Scientist: The surface this minibinder covers on translation initiation factor IF-3 is a helix and a neighbouring loop, with hydrophobic side chains set among charged ones.

The target sequence is: MKNKNQKTNHRINDSITSIDIRLVGDNVKNGIYSLRYSLNLAKNLGLDLVEINPNMSPPVCKLLDYNKFLYEQKKKQKKLKQNQVKEIRFGPQIYEHDYEFKKNNARKFLQEGSKVRLIVFFKGRSIIYKNQGEVLLFRLARDLEDCSKTERMPYLEGKRMFLVLTPKII

The starting binder is: SQRRLRRQNRRLLRSARRLLREIERLRSAGSPRGRRLIDRVRKLIDRLESASPSPTADQIRIFAFFLSQYAEDYRERARAEQ

Backbone model:
Amino acid sequence: MKNKNQKTNHRINDSITSIDIRLVGDNVKNGIYSLRYSLNLAKNLGLDLVEINPNMSPPVCKLLDYNKFLYEQKKKQKKLKQNQVKEIRFGPQIYEHDYEFKKNNARKFLQEGSKVRLIVFFKGRSIIYKNQGEVLLFRLARDLEDCSKTERMPYLEGKRMFLVLTPKII
Amino acid sequence: SQRRLRRQNRRLLRSARRLLREIERLRSAGSPRGRRLIDRVRKLIDRLESASPSPTADQIRIFAFFLSQYAEDYRERARAEQ
Repeated sequence: MKNKNQKTNHRINDSITSIDIRLVGDNVKNGIYSLRYSLNLAKNLGLDLVEINPNMSPPVCKLLDYNKFLYEQKKKQKKLKQNQVKEIRFGPQIYEHDYEFKKNNARKFLQEGSKVRLIVFFKGRSIIYKNQGEVLLFRLARDLEDCSKTERMPYLEGKRMFLVLTPKII
Repeated sequence: SQRRLRRQNRRLLRSARRLLREIERLRSAGSPRGRRLIDRVRKLIDRLESASPSPTADQIRIFAFFLSQYAEDYRERARAEQ
């Protein structure tokens, strides 16, 4: 769940409690400054004082536009998420235990924000079971509807049938 | 019965065609997301047309599910444009 307020939430401006801070960045001479002076400097520049590393003593801060910083961080995370597609493979005939195990893995990946590519592999002449593969993928789409959506119907390419599940937001 | 399945297929086809017309009336129909939804409904229509002589019960269930998914996507977009 992304809203745990961990890496992406920072103390800014009046939320910073340290008496002294270390300012870094291209718009300030690097060094240790008082909190009050640093807040005034941020105000004069029309920027925010943002605590980047609270674990240092004194904590490390930057002068930047925090809304712009959050926007750029979100763009970076979206780009990384677009590259996270988890694949789960099935035969066209699957035992209920194996079905439930793989469905639960798919649910876990979806809840983590990953897309899931479901693939039914047909080996040899098992392509005669393509209808069973389509029904299997449809069953998965229905069973995972609470945490995912799909935009394409299952489709066959060669000896593989595909369905992509996209995580629901909220 | 096969007669019942053909009737269900025709009903789904009419509903899918009506949905396509509604999506095409959205202000956002030309957007990338709108174009994708149009394409997906068109492919569903193609599948419904191909199945119409002898649809199976499984096909009807699958078509109904995806039609429902696309209709919900349309309703969300229509509400956002109000």

How do they meet?

Colleague: Binder helix 3 lays I62, F63, F65 and F66 on a patch around target F138 and M153, while helix 2 offers R40 and R47 to target E151 and E134. Every structure and outcome here is a prediction, with no measured affinity behind it. Each variant is compared with the baseline, the best design up to that point.

Scientist: What does D46->A do in binder helix 2?

Colleague: Computed binding is essentially unchanged. Neither the aspartate nor the alanine keeps a lasting contact with the target, so the interface seems indifferent to this charge. The baseline keeps D46.

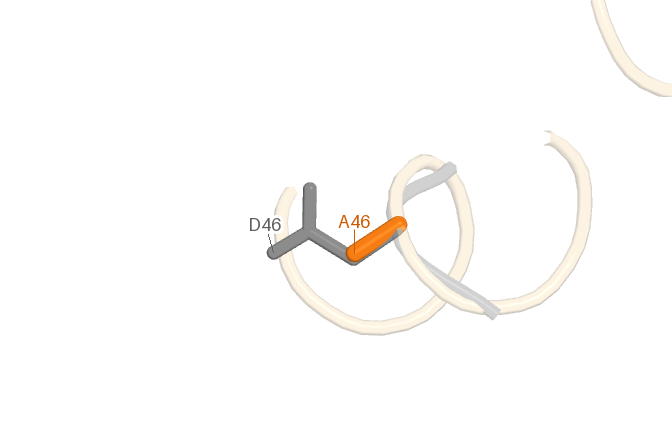
D46->A, with no target residue near enough to draw; close-ups show old side chains in gray, new ones in orange and target residues in blue. In every panel, a dashed line is a polar contact in that particular model; a bond that most other predictions lack is treated as absent in the text.

Scientist: And F65->Y, in helix 3?

Colleague: It is predicted to bind more tightly and becomes the baseline. Phenylalanine lies against target F138, A141, R142 and E145, whereas tyrosine keeps only F138 and R142. Binder R61 also leaves F138, and binder Q69 loses its hydrogen bond to E145. These losses don't explain the gain.

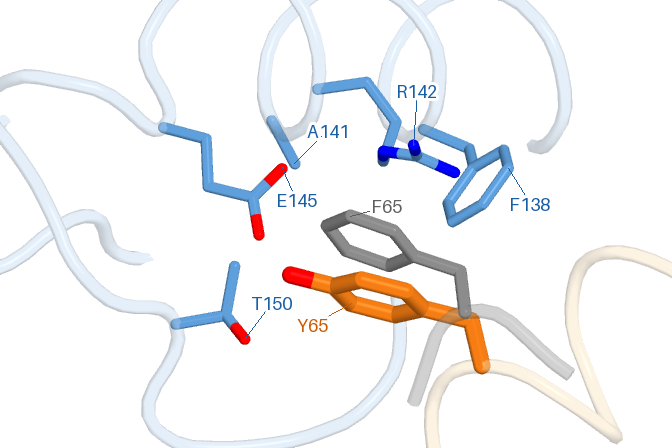
F65->Y beside target F138, A141, R142 and E145.

Scientist: What about K43->R, D58->N, Q59->M and F66->L together?

Colleague: Computed binding falls sharply, with no reliable placement of the binder, so the baseline stands. Binder F66 normally rests on target F138, T150, R152, M153 and P154, and a smaller leucine may fill that space poorly. But binder D58, which touches target V135, changes too, and no substitution can be blamed alone.

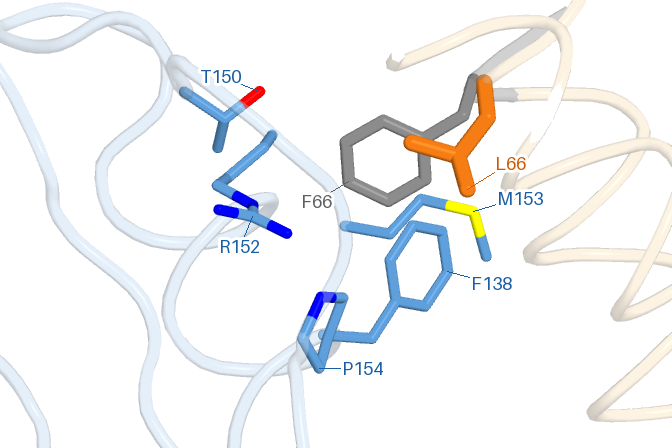
F66->L overlaid on the baseline pose, with target F138, R152, M153 and P154.

Scientist: Suppose we combine I60->V, Y65->F, Q69->R and Y70->F.

Colleague: That is predicted to stabilize the complex, and all four are carried forward. Binder F70 settles onto target R152 and M153, which the tyrosine only grazed. F65 regains target A141, R69 brushes target E145 and T150, and V60 stays off the interface. Elsewhere, binder R61 returns to F138 and R40 meets R152, despite their like charges. Better ring packing may help, but the credit belongs to the set.

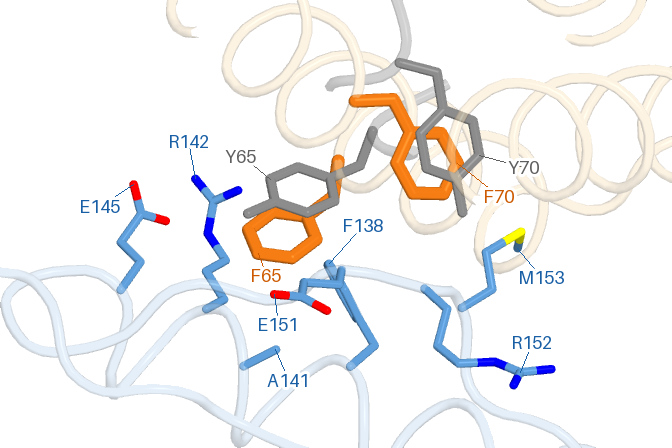
Y65->F and Y70->F with target F138, A141, R142, R152 and M153.

Scientist: How do R40->H, K43->R and R77->M fare?

Colleague: Computed binding goes up, making this the baseline. Histidine gives up the arginine's salt bridge and backbone hydrogen bond to target E151, but still lies against E151 and R152, without the like-charge pairing. Binder R36 takes over the salt bridge. R43 sits near target R152 as the lysine did, and M77 makes no lasting contact. Less crowding of positive charge is a plausible reason.

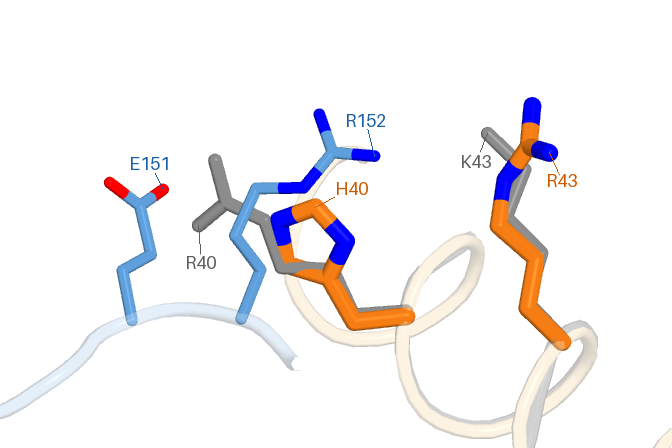
R40->H and K43->R near target E151 and R152.

Scientist: What happens with L44->K, F65->I and E76->A?

Colleague: The variant is predicted to bind far more weakly and is dropped, with no dependable pose to inspect. Lysine puts a charge where binder L44 touches hydrophobic target M153, and isoleucine removes the ring covering target F138, A141 and R142. Either could be costly. Binder E76 only skims target K149.

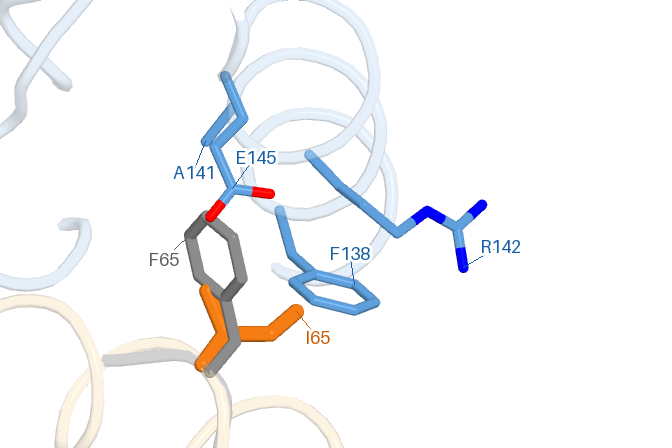
F65->I superimposed on the baseline pose, beside target F138, A141 and R142.

Scientist: Take H40->R, D58->E, F65->Y and R69->Y.

Colleague: They are predicted to destabilize the complex severely, so none is kept. The binder has no convincing position. Tyrosine at 65 was favorable earlier, which makes it a poor sole suspect. The variant also restores a positive charge beside target R152, lengthens the acid by target V135 and removes the arginine near target E145.

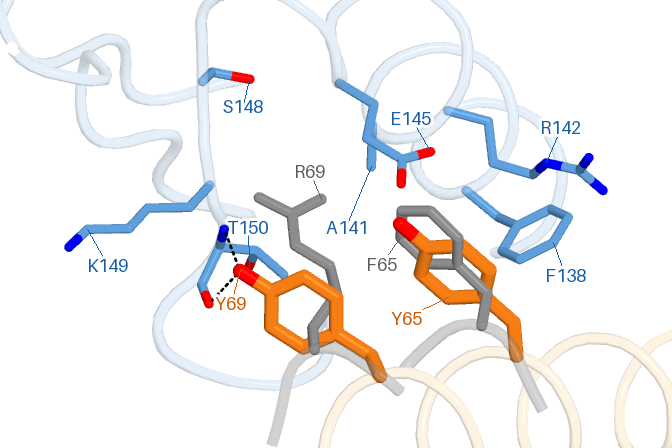
F65->Y and R69->Y with target F138, R142, E145 and T150.

Scientist: And R61->E, I62->T, F66->I and F70->H?

Colleague: Computed binding drops steeply, the pose becomes uncertain, and the baseline is retained. All four original residues touch the target: R61 at F138, I62 at E134, V135 and F138, F66 along the loop and at L163, and F70 at R152 and M153. Smaller or more polar replacements probably leave this patch poorly covered.

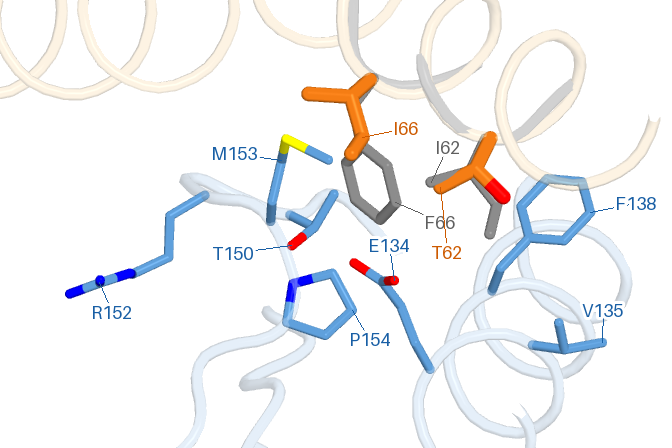
F66->I and I62->T placed on the baseline pose, with target V135, F138, M153 and P154.

Scientist: Where do L44->Y, F66->Q, R69->Q and F70->A lead?

Colleague: To much weaker predicted binding, so they are set aside. No trustworthy pose emerges. In the baseline, binder L44, F66 and F70 all touch target M153. Making one bulkier, one polar and one tiny plausibly ruins that fit, though their separate effects are unknown.

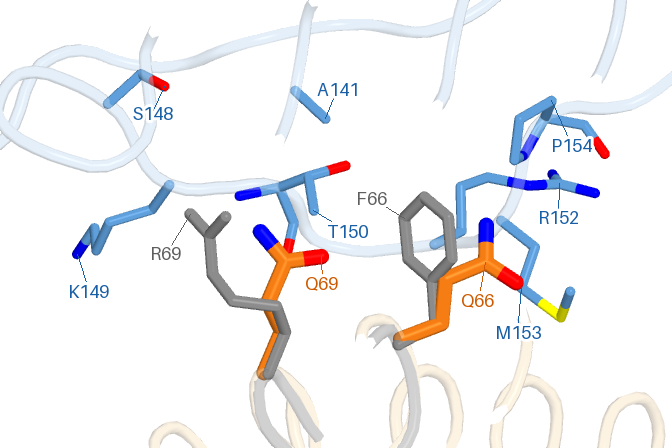
F66->Q and R69->Q overlaid on the baseline pose, near target T150, R152 and M153.

Scientist: What of D58->E, F65->A, R69->K and E76->Q?

Colleague: Computed binding goes down a long way, and the baseline holds. Without a credible pose, I can only reason from the old contacts. Three substitutions are chemically modest, whereas alanine strips away the ring lying on target F138, A141 and R142. That is the likeliest cause, though it isn't isolated.

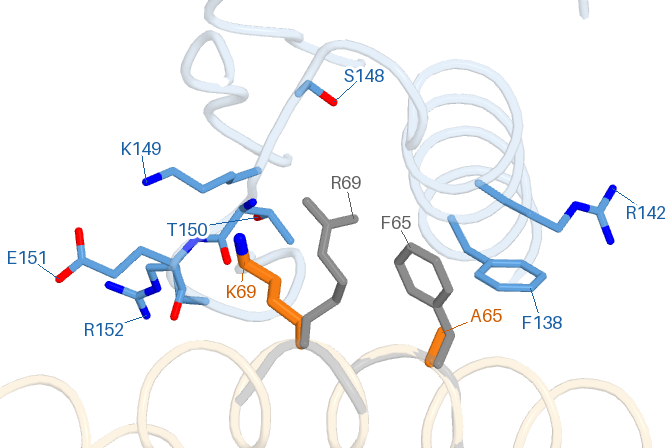
F65->A and R69->K set onto the baseline pose, with target F138, R142 and T150.

Scientist: What does R69->N do by itself?

Colleague: It is predicted to destabilize the complex greatly, and R69 stays. The arginine only brushes target E145 and T150, while asparagine touches K149 and hydrogen-bonds to the T150 backbone. The binder shifts: its H40 moves from target E151 to M153, and its R36 trades the E151 salt bridge for a place near positive R152. The new hydrogen bond apparently cannot pay for that rearrangement.

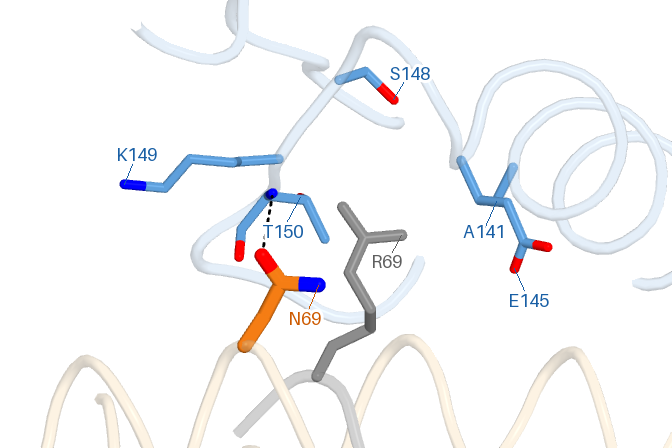
R69->N beside target E145, K149 and T150.

Scientist: How about F66->W?

Colleague: Computed binding goes down, so phenylalanine remains. Tryptophan touches the same target residues, T150, R152, M153, P154 and L163, but binder F63 loses its contact with M153. The larger ring may crowd its neighbour out.

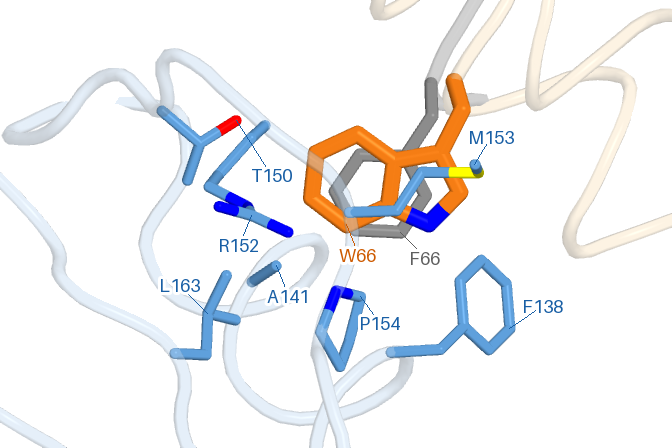
F66->W among target T150, R152, M153, P154 and L163.

Scientist: And F70->I?

Colleague: This variant is predicted to bind more weakly and is discarded. Phenylalanine rests on target R152 and M153, while isoleucine holds no lasting contact. Hydrophobicity alone seems insufficient here; the ring's reach and flat face probably matter.

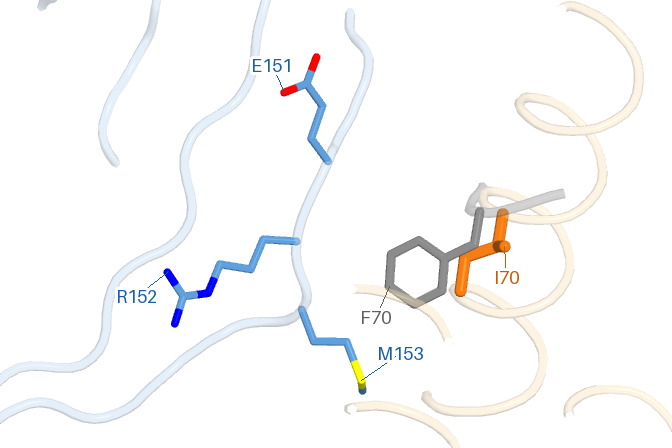
F70->I near target E151, R152 and M153.

Scientist: What comes of R6->Q, E22->A, E72->D and D73->N?

Colleague: Computed binding rises, and all four join the baseline. Binder positions 6 and 22 are in helix 1, and 72 and 73 in helix 3. None steadily touches the target before or after, so their contacts offer no explanation. An effect on the binder's own fold or charge distribution is conceivable.

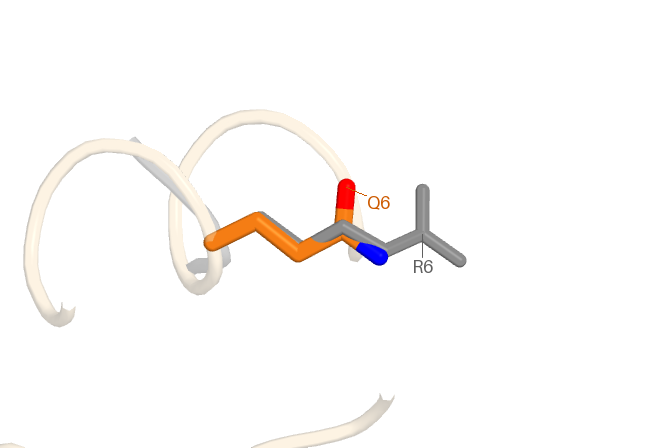
R6->Q, with no target residue close enough to show.

Scientist: On this baseline, what does R69->N do?

Colleague: Once again it is predicted to bind far more weakly, and is rejected. Here binder R69 forms a salt bridge with target E145 and lies against T150. Asparagine touches K149 and T150 and bonds to the T150 backbone, but the bridge is gone, and binder R36 and H40 again leave target E151. A long, positive side chain seems to help hold the binder in register.

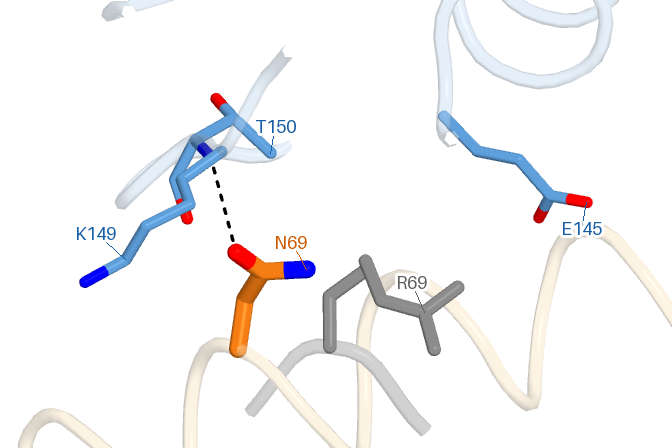
R69->N with target E145, K149 and T150.

Scientist: What about H40->R alone?

Colleague: It is predicted to destabilize the complex, so H40 is kept. Histidine touches target E151 and R152. Arginine retains only R152, setting positive against positive, and does not recover its former salt bridge. This supports the idea that histidine contributed to the earlier gain.

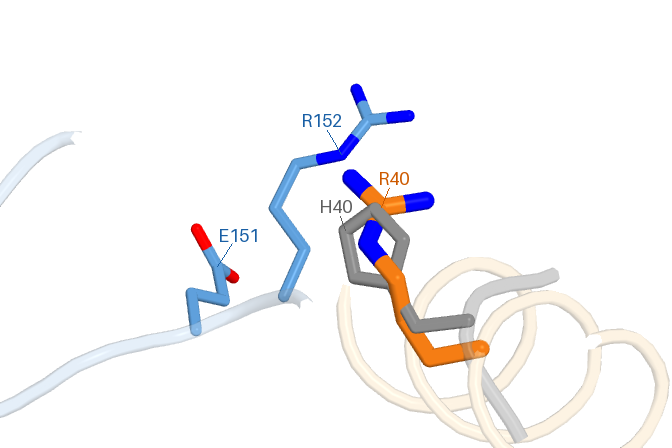
H40->R beside target E151 and R152.

Scientist: And I62->V, F63->R, R69->K and F70->L?

Colleague: Computed binding decreases, leaving the baseline in place. Binder V62 keeps the isoleucine's partners, K69 still bridges to target E145, and R63 adds a salt bridge to target E134 while staying on M153. Binder R47 gains target M153 and a backbone hydrogen bond to P154, and F66 gains F138. However, L70 leaves target R152 and M153 and merely grazes E151, binder L44 loses M153, and R36 and H40 lose E151. The losses apparently outweigh the gains, consistent with position 70 favoring a ring.

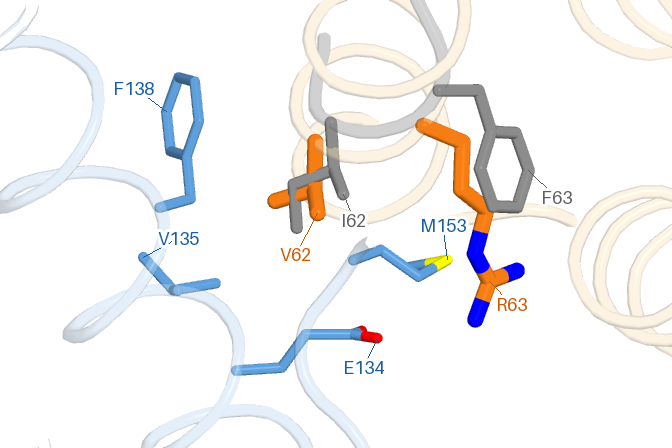
I62->V and F63->R with target E134, V135, F138 and M153.

Scientist: What do R47->Y, I62->D and R69->L give?

Colleague: A large fall in computed binding and no reliable pose, so they are not adopted. They remove the binder's salt bridges to target E134 and E145, and put an acid against hydrophobic V135 and F138, next to negative E134. Any of these could contribute.

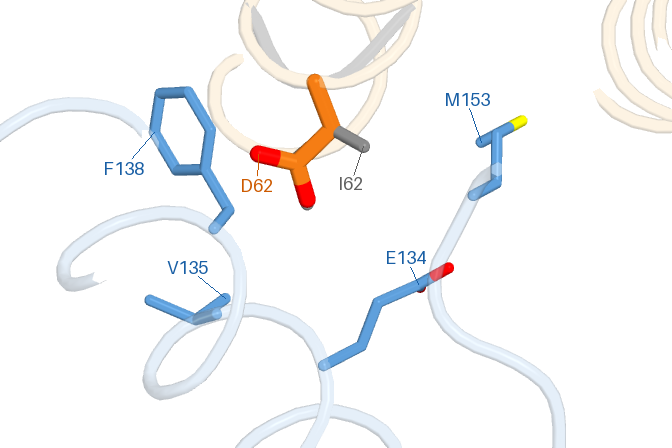
I62->D laid over the baseline pose, with target E134, V135 and F138.

Scientist: Which design comes out best overall?

Colleague: The baseline formed by adding R6->Q, E22->A, E72->D and D73->N. It also carries R40->H, K43->R, I60->V, Q69->R, Y70->F and R77->M, with phenylalanine back at 65. It is predicted to bind far more tightly than the start, with a confidently modelled interface.

Its sequence is: SQRRLQRQNRRLLRSARRLLRAIERLRSAGSPRGRRLIDHVRRLIDRLESASPSPTADQVRIFAFFLSRFADNYREMARAEQ

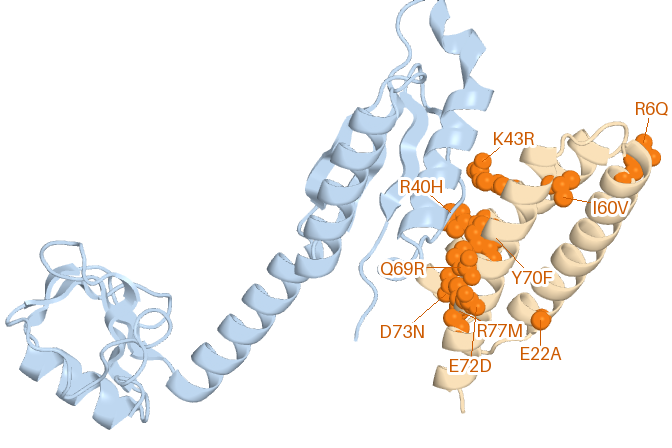
The whole final complex, with the target pale blue, the binder pale orange and side chains that differ from the start as orange spheres.

Scientist: So what does this target want from a binder?

Colleague: The predictions favor a well-fitted hydrophobic cover over target F138 and M153. On the binder, that means phenylalanine at 66, where tryptophan does less well, and at 70, where isoleucine loses contact. Position 65 appears to suit an aromatic ring, with phenylalanine and tyrosine each featuring in an improvement. L44, I62 and F63 complete the cover, though their importance is inferred from contacts and combined substitutions.

Around the rim, the predictions favor binder arginines facing target acids: R36 to E151, R47 to E134 and R69 to E145, with the most direct evidence for R69. Beside target R152, histidine at 40 is preferred to arginine, although the like charge of binder R43 is tolerated. They argue against asparagine at 69, against shrinking the central rings or putting charges on the hydrophobic patch, and against assuming that an extra hydrogen bond or salt bridge will make up for lost packing.